# Reading the interface between a minibinder and a response regulatory domain

The target is a response regulatory domain-containing protein from Ktedonobacteria.

Target sequence: MGKKQQIRAQQTSGNHILIVDDDPILGGLLVDIFQEESYQVLHVLSGERAQNVLQTETPMLVLLDYHLPGMNGLELAHWLRKREASRHIPIILMSADMPAAAHDERHLRTLRKPFELERILQWVAELLTA

Starting minibinder: NKREKAKRLKESIEEFIEVAKYLYRKASNSGKYSKKQRKTAARQLIKTLKLLAKKIKEYIKLYEEVKNE

Here is the predicted structure of the unmutated complex.
């Protein structure tokens, strides 16, 4: 109980990244990698879980897989853009087969899979210093 | 269906390959990363490679099932 809250407390004063990806193993690896780069990170497995988190958290950036169970990543991105509390949050949308509609979304950066992790880390650093 | 599942697994394998490549470069870069950081990256790389091997075995099995349909 306290250790869970202590882990969450590492997120309270810093910027945190929300990772939305339905692969718990990849998600865990990405959390470890981003934490080694001194980011606070939260990983959720679905768009619905992301919506719940976003009711009470304001991440500095959302790293978002297009293929999710239930709603897809572009649908979640649109949902974020409709809410005043989250419309400004930068989104990196990742897909092996990027839909053309994603390129029409000026508020999104898109990354074709397979992605270079250095590119993601670079974009995150850029967005944090802008 | 199994065809879509195979496609998703292949994409997952490609993602893990990119993670492994990143970790290898980090573990090898003494100019940018401390010895502690490089050792951590090496441990993460070993973990990632073990997971990747399991995913590849799973993909081969699933691919044969799809091919036989």
């Amino acid at each position: 109980m306290g250790k869970k809250q202590q882990i969450r407390a590492q997120q309270t004063s810093g910027n945190h990244i929300l990772i939305v990806d339905d692969d718990p193993i990849l998600g865990g690896l990405l959390v470890d990698i981003f934490q080694e780069e001194s980011y606070q990170v939260l990983h959720v497995l679905s768009g619905e879980r992301a919506q719940n988190v976003l009711q009470t958290e304001t991440p500095m950036l959302v790293l978002l897989d297009y293929h999710l169970p239930g709603m897809n990543g572009l649908e979640l991105a649109h949902w974020l853009r409709k809410r005043e509390a989250s419309r400004h949050i930068p989104i990196i949308l990742m897909s092996a087969d990027m839909p053309a509609a994603a390129h029409d979304e000026r508020h999104l950066r898109t990354l074709r899979k397979p992605f270079e992790l250095e590119r993601i880390l670079q974009w995150v650093a850029e967005l944090l210093t802008a | 269906n199994k065809r879509e599942k195979a496609k998703r697994l292949k994409e997952s394998i490609e993602e893990f390959i990119e993670v492994a490549k990143y970790l290898y470069r980090k573990a090898s870069n003494s100019g940018k990363y401390s010895k502690k950081q490089r050792k951590t990256a090496a441990r993460q790389l070993i973990k990632t490679l073990k997971l990747l091997a399991k995913k590849i075995k799973e993909y081969i099995k699933l691919y044969e099932e799809v091919k036989n349909e």

All the structures and binding effects described here come from computational prediction, and none has been measured.

## The middle of helix 1

The first candidate carries Glu15Gln, in helix 1 of the binder, and is expected to be a much stronger binder than the starting design. Glu15 rests against the target's Leu26 and forms a salt bridge with its Lys113, but also lies close to the negative charge of target Asp21. Glutamine is similar in size, neutral, and able to donate a hydrogen bond. On the target, it keeps the Leu26 contact, settles against Pro114 and Phe115, and hydrogen-bonds to the Phe115 backbone.

Relief of the repulsion and the new backbone bond probably outweigh the lost salt bridge. Changes elsewhere are mixed: binder Val19 reaches target Leu117, for example, while binder Tyr22 and Lys26 lose their links to target Glu37. This candidate becomes the template, the best design so far, on which further mutations are made.

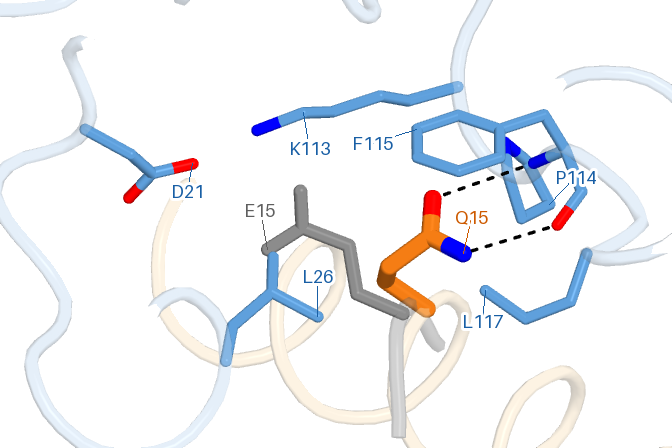
Glu15Gln, with the old side chain in gray, the new one in orange, and target residues including Asp21, Leu26, Lys113 and Phe115 in blue. The close-ups each come from a single predicted structure, whose polar contacts are dashed; the discussion ignores those that don't recur across predictions.

One position along, Phe16Asp gives what is expected to be a much weaker binder than the template. Phe16 covers a hydrophobic patch made of the target's Ile25, Leu26 and Leu29, and also touches its Asp23. Aspartate retains only the packing against Ile25 and brings a negative charge close to Asp23. Binder Gln15, Val19 and Tyr22 lose some packing too. The likely cost is a combination of charge repulsion and a poorly covered nonpolar surface. The template keeps Phe16.

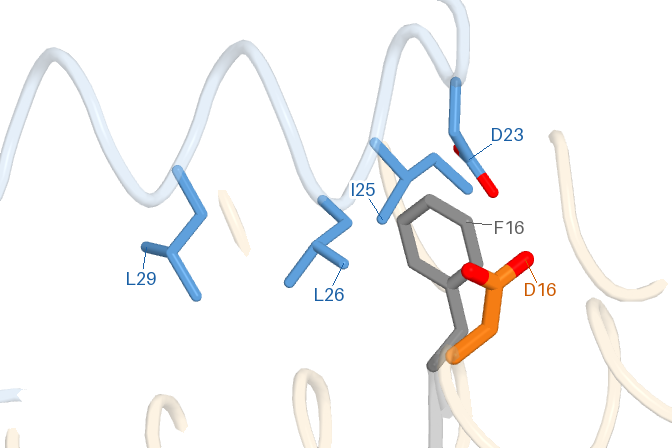
Phe16Asp beside the target's Asp23, Ile25, Leu26 and Leu29.

With Phe16Met at the same position, the design is expected to be a stronger binder. Methionine lies against target Ile25 and Leu29, giving up the ring's contacts with Asp23 and Leu26. Around it, binder Ser12 gains a hydrogen bond to target Asp23, and binder Val19 meets target Ile33. Binder Lys26 switches its salt bridge from target Glu36 to Glu37, while binder Gln44 loses a hydrogen bond to target Asp32. A flexible hydrophobic chain may cover the patch while letting its neighbors fit better than a rigid ring does. The template now carries Glu15Gln/Phe16Met.

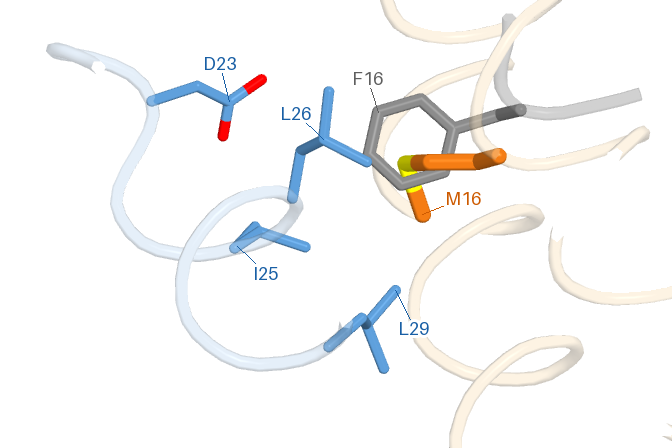
Phe16Met with target residues Asp23, Ile25, Leu26 and Leu29.

Glu11Val, earlier in helix 1, is expected to leave binding about the same. Glu11 touches the target's Ala96 and sits near its negatively charged Asp97. Valine removes that pairing of like charges, keeps Ala96 and adds a contact with target Lys113. The change looks helpful on paper, but perhaps the glutamate has enough access to water for the repulsion to cost little. Glu11 stays.

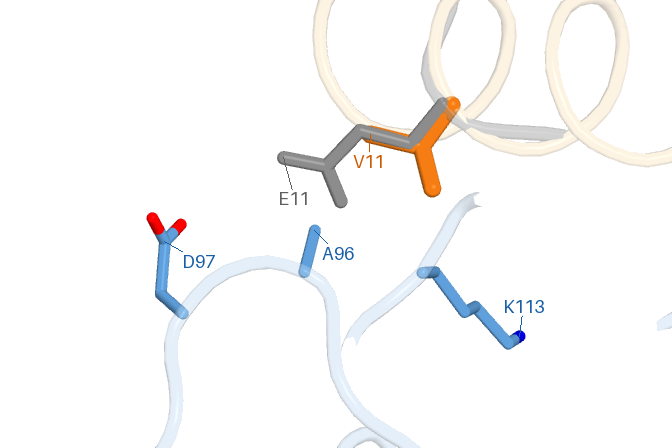
Glu11Val near Ala96, Asp97 and Lys113 of the target.

## Helix 2 opposite the target's Asp32 and Glu36

In the binder's second helix, the Thr40Arg candidate is expected to be neither a stronger nor a weaker binder than the template. Threonine only grazes target Glu36, whereas the longer arginine lies against it and forms a salt bridge. Surface ion pairs often yield little, because both partners give up water and freedom of movement to form them, and that may be the case here. The mutation is not kept.

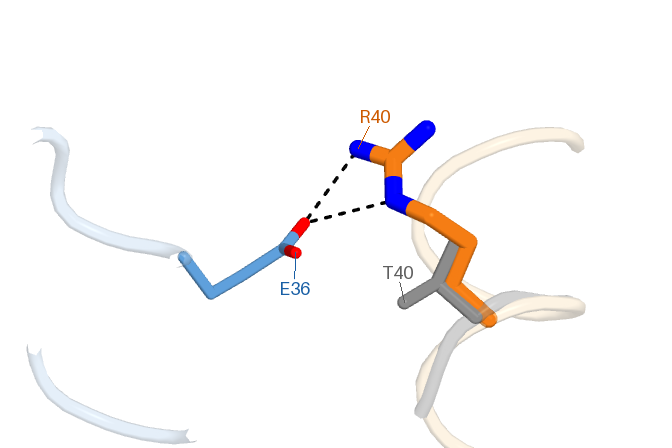
Thr40Arg and the target's Glu36.

A turn further on, Gln44His makes no appreciable difference to predicted binding. The template's glutamine makes only glancing contact with target Asp32, and the histidine ring sits against it more fully. Binder Lys47 also picks up a contact with target Leu29. Packing against a charged side chain presumably offers little hydrophobic benefit, and the template is unchanged.

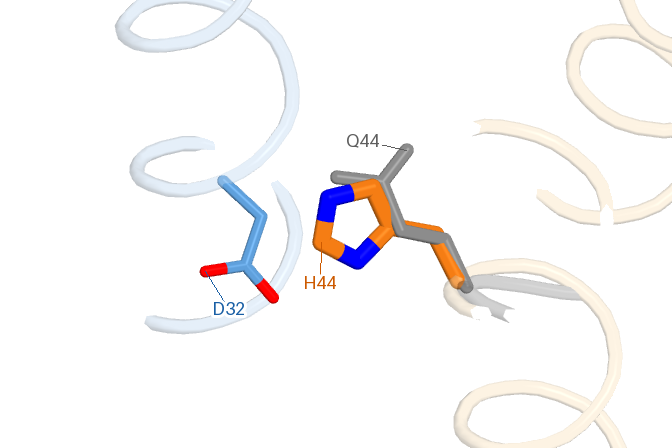
Gln44His next to target Asp32.

The candidate with Gln37Thr, toward the start of helix 2, is expected to bind about as well as the template. Gln37 just brushes target Glu36, and the shorter threonine has no consistent contact with the target. This suggests that the original contact contributes little. Gln37 is retained.

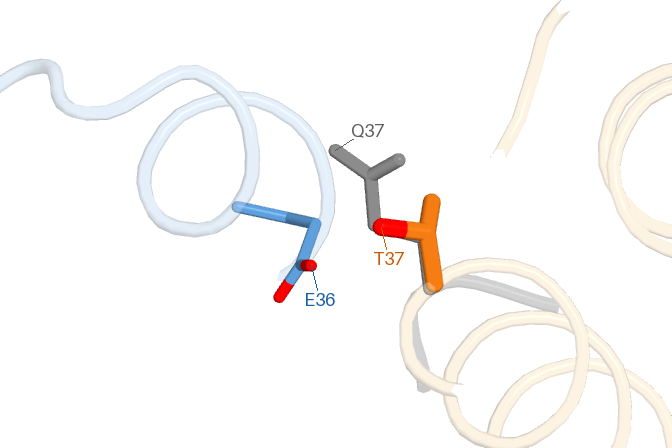
Gln37Thr shown with Glu36 of the target.

Back at position 44, Gln44Lys yields an expected binding strength level with the template's. The faint contact with target Asp32 gives way to a salt bridge with target Glu36, and binder Val19 gains a contact with target Leu29. Positive charges at binder positions 40 and 44 have now each reached Glu36 without a predicted benefit, so this acidic stretch seems to offer little reward for extra pairing. The template keeps Gln44.

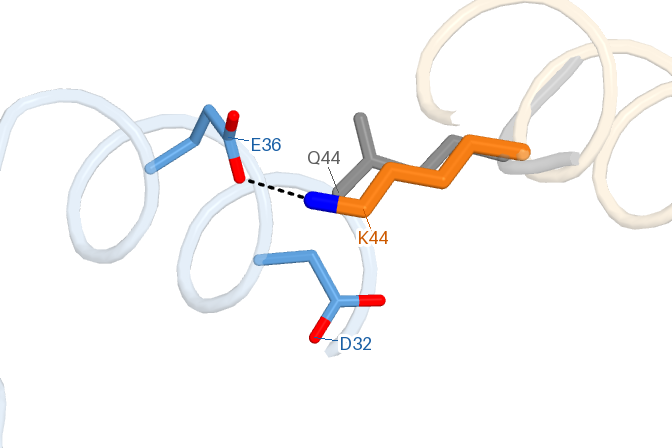
Gln44Lys with the target's Asp32 and Glu36.

## Helix 1 beside the target's Phe115 loop

Glu18Ala shortens a side chain in helix 1, and the result is expected to be a comparable binder. Glu18 leans on target Phe115 but lies near the like charge of target Glu116. Alanine removes the charge and makes only light contact with the target's Pro114, Phe115 and Leu117. Lost packing and relieved repulsion may cancel, or both may be small. The mutation is not carried forward.

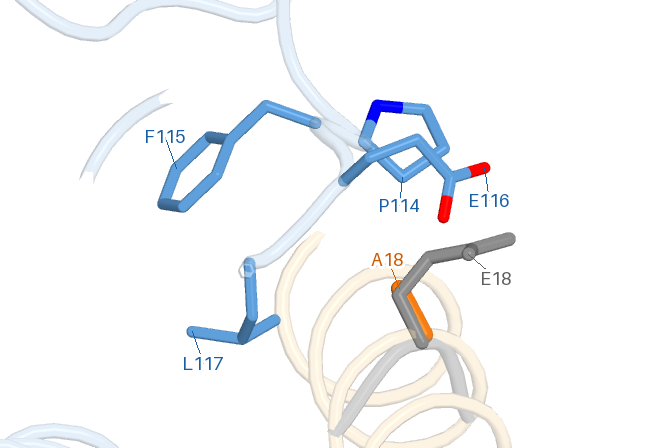
Glu18Ala alongside target Pro114, Phe115, Glu116 and Leu117.

## Helix 2 over the target's Ile25

Predicted binding holds steady with Lys55Arg, further along helix 2. Lysine and arginine both form a salt bridge with target Asp23 and rest against target Ile25. Each offers a positive charge at the end of a long chain, so the matching contacts fit the matching outcome. Lys55 remains.

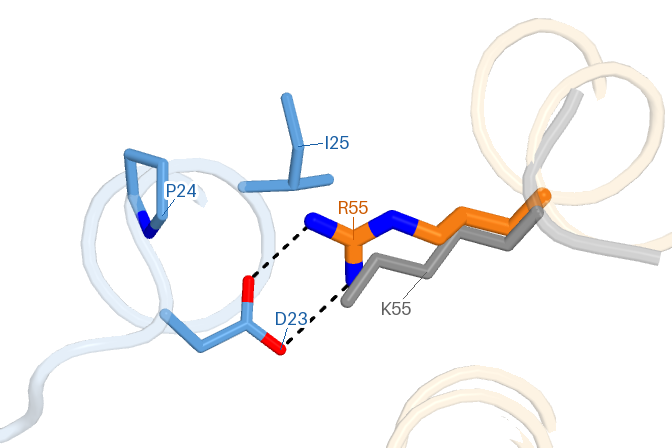
Lys55Arg near the target's Asp23, Pro24 and Ile25.

A turn earlier, Leu51Trp produces a candidate that is expected to be a much weaker binder. Leu51 touches both Ile25 and Leu29 of the target, the same pair that binder Met16 contacts, while tryptophan touches only Ile25. The loss spreads across both helices: binder Ser12 no longer hydrogen-bonds to target Asp23, binder Val19 leaves target Ile33, and binder Thr48 leaves target Leu29. A plausible reading is that the bulky indole does not fit and shifts the binder on the surface. The template keeps Leu51.

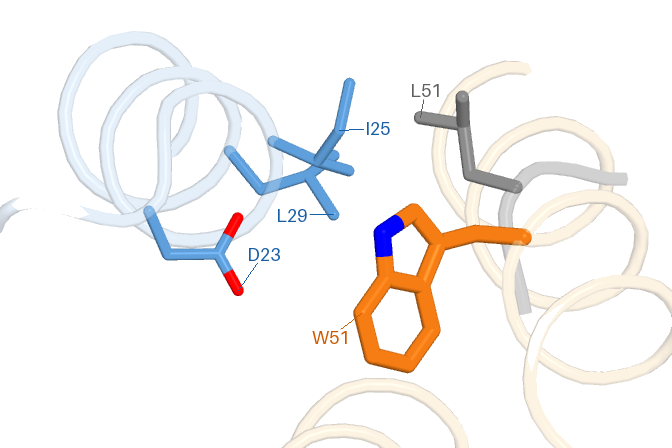
Leu51Trp with Asp23, Ile25 and Leu29 of the target.

Leu51Phe puts a different aromatic side chain there, and is expected to give a binder on a par with the template. Phenylalanine also keeps target Ile25 and loses target Leu29, and binder Val19 again leaves target Ile33, so those losses alone are unlikely to explain the tryptophan result. This time the contacts of binder Ser12 and Thr48 survive, and binder Lys47 reaches target Leu29. The site appears to have room for a single ring, though it gains nothing from one. Leucine stays.

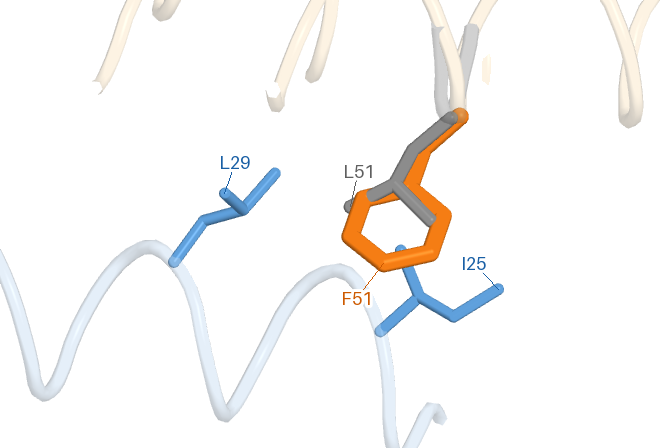
Leu51Phe beside target Ile25 and Leu29.

## Around the rim of the interface

With Glu14Trp in helix 1, the candidate is expected to be no stronger or weaker a binder. Both the old and new side chains lie against target Pro114, and the large ring finds no additional partner. Tryptophan is probably tolerated here because there is more free space than at binder position 51. The template is unchanged.

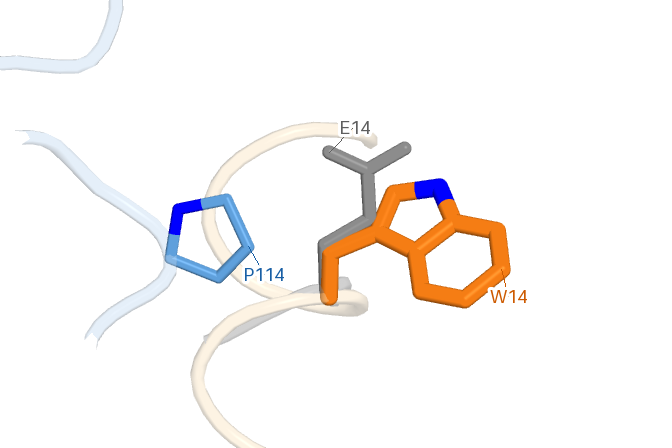
Glu14Trp and the target's Pro114.

Ser28Gln, near the end of helix 1, leaves expected binding where it is. Neither serine nor glutamine makes lasting contact with the target, so the mutation has no evident way to affect the interface. Ser28 is kept.

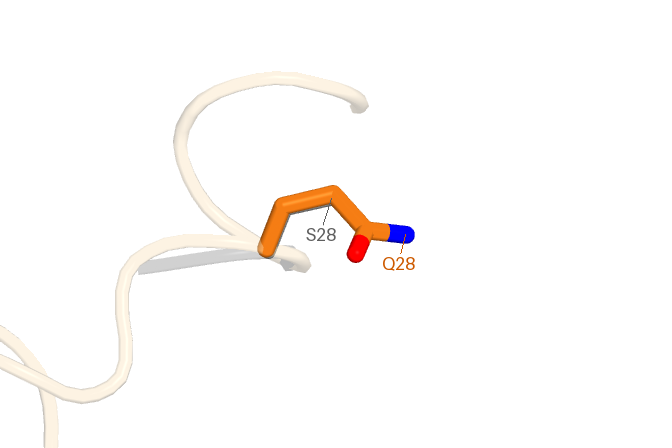
Ser28Gln, with no target residue close enough to be drawn.

In helix 2, the Lys55Thr candidate is expected to bind much as the template does. Threonine gives up the salt bridge with target Asp23 and only skims target Ile25, and binder Met16 also loses its contact with Ile25. The contacts do not explain why these losses go unpenalized. Since lysine, arginine and threonine all fare alike, a positive charge seems dispensable here. The template retains Lys55.

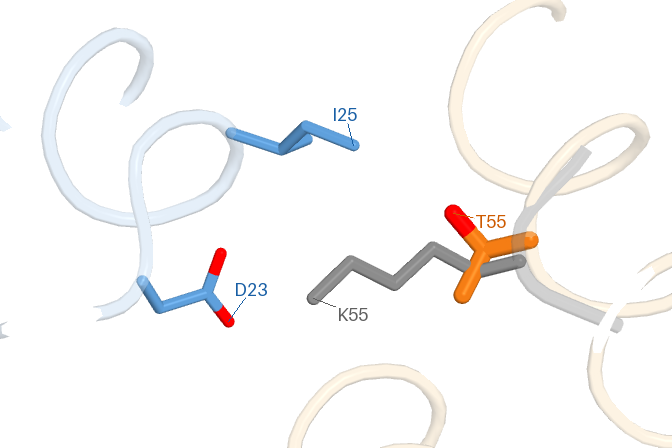
Lys55Thr with target residues Asp23 and Ile25.

Glu18Lys reverses a charge in helix 1, and is expected to give a binder of about equal strength. Lysine keeps the contact with target Phe115, adds packing against the target's Pro114 and Glu116, and turns the repulsion from Glu116 into a salt bridge. Binder Arg25 pairs with Glu116 as well. Negative, neutral and positive side chains have now performed similarly at position 18, which suggests that charge matters little there, perhaps because water screens it. The mutation is not adopted.

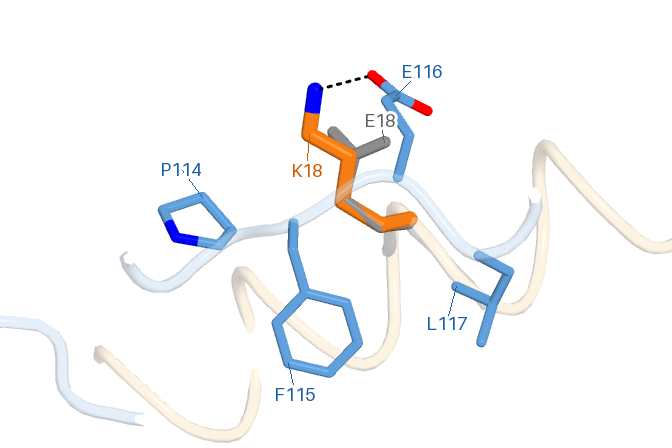
Glu18Lys beside the target's Pro114, Phe115, Glu116 and Leu117.

## The interface as a whole

The best design in the series is Glu15Gln/Phe16Met. It is expected to be a much stronger binder than the starting design, and its interface is predicted with confidence.

Final sequence: NKREKAKRLKESIEQMIEVAKYLYRKASNSGKYSKKQRKTAARQLIKTLKLLAKKIKEYIKLYEEVKNE

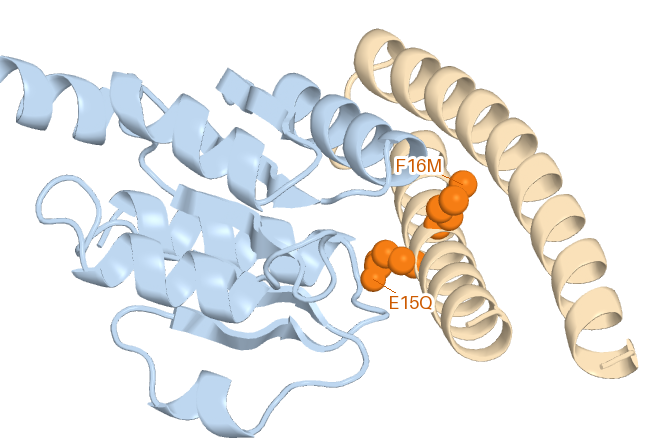
The whole final complex, with the target in pale blue, the binder in pale orange, and the binder's changed side chains, Gln15 and Met16, as orange spheres.

The predictions favor a binder that covers the target's hydrophobic helical surface with nonpolar side chains of suitable size. Binder positions 16 and 51 share the target's Ile25 and Leu29. At 16, methionine is preferred to phenylalanine, and at 51 leucine and phenylalanine serve about equally. At binder position 15, the preference is for neutral glutamine, which can hydrogen-bond to the backbone of target Phe115. Binder Val19 and Tyr22 extend the modelled packing over the target's Ile33 and Leu117, and binder Ser12 hydrogen-bonds to target Asp23, although no candidate tests these three directly.

The predictions are largely indifferent to the substitutions tried at binder positions 11, 14, 18, 28, 37, 40, 44 and 55, even those that add a salt bridge. They disfavor an acidic side chain at binder position 15 or 16, close to the target's Asp21 or Asp23, and one as bulky as tryptophan at 51. What they favor at these three central positions is an uncharged side chain that fits: an amide at 15, a flexible hydrophobic chain at 16 and a moderately sized hydrophobic group at 51.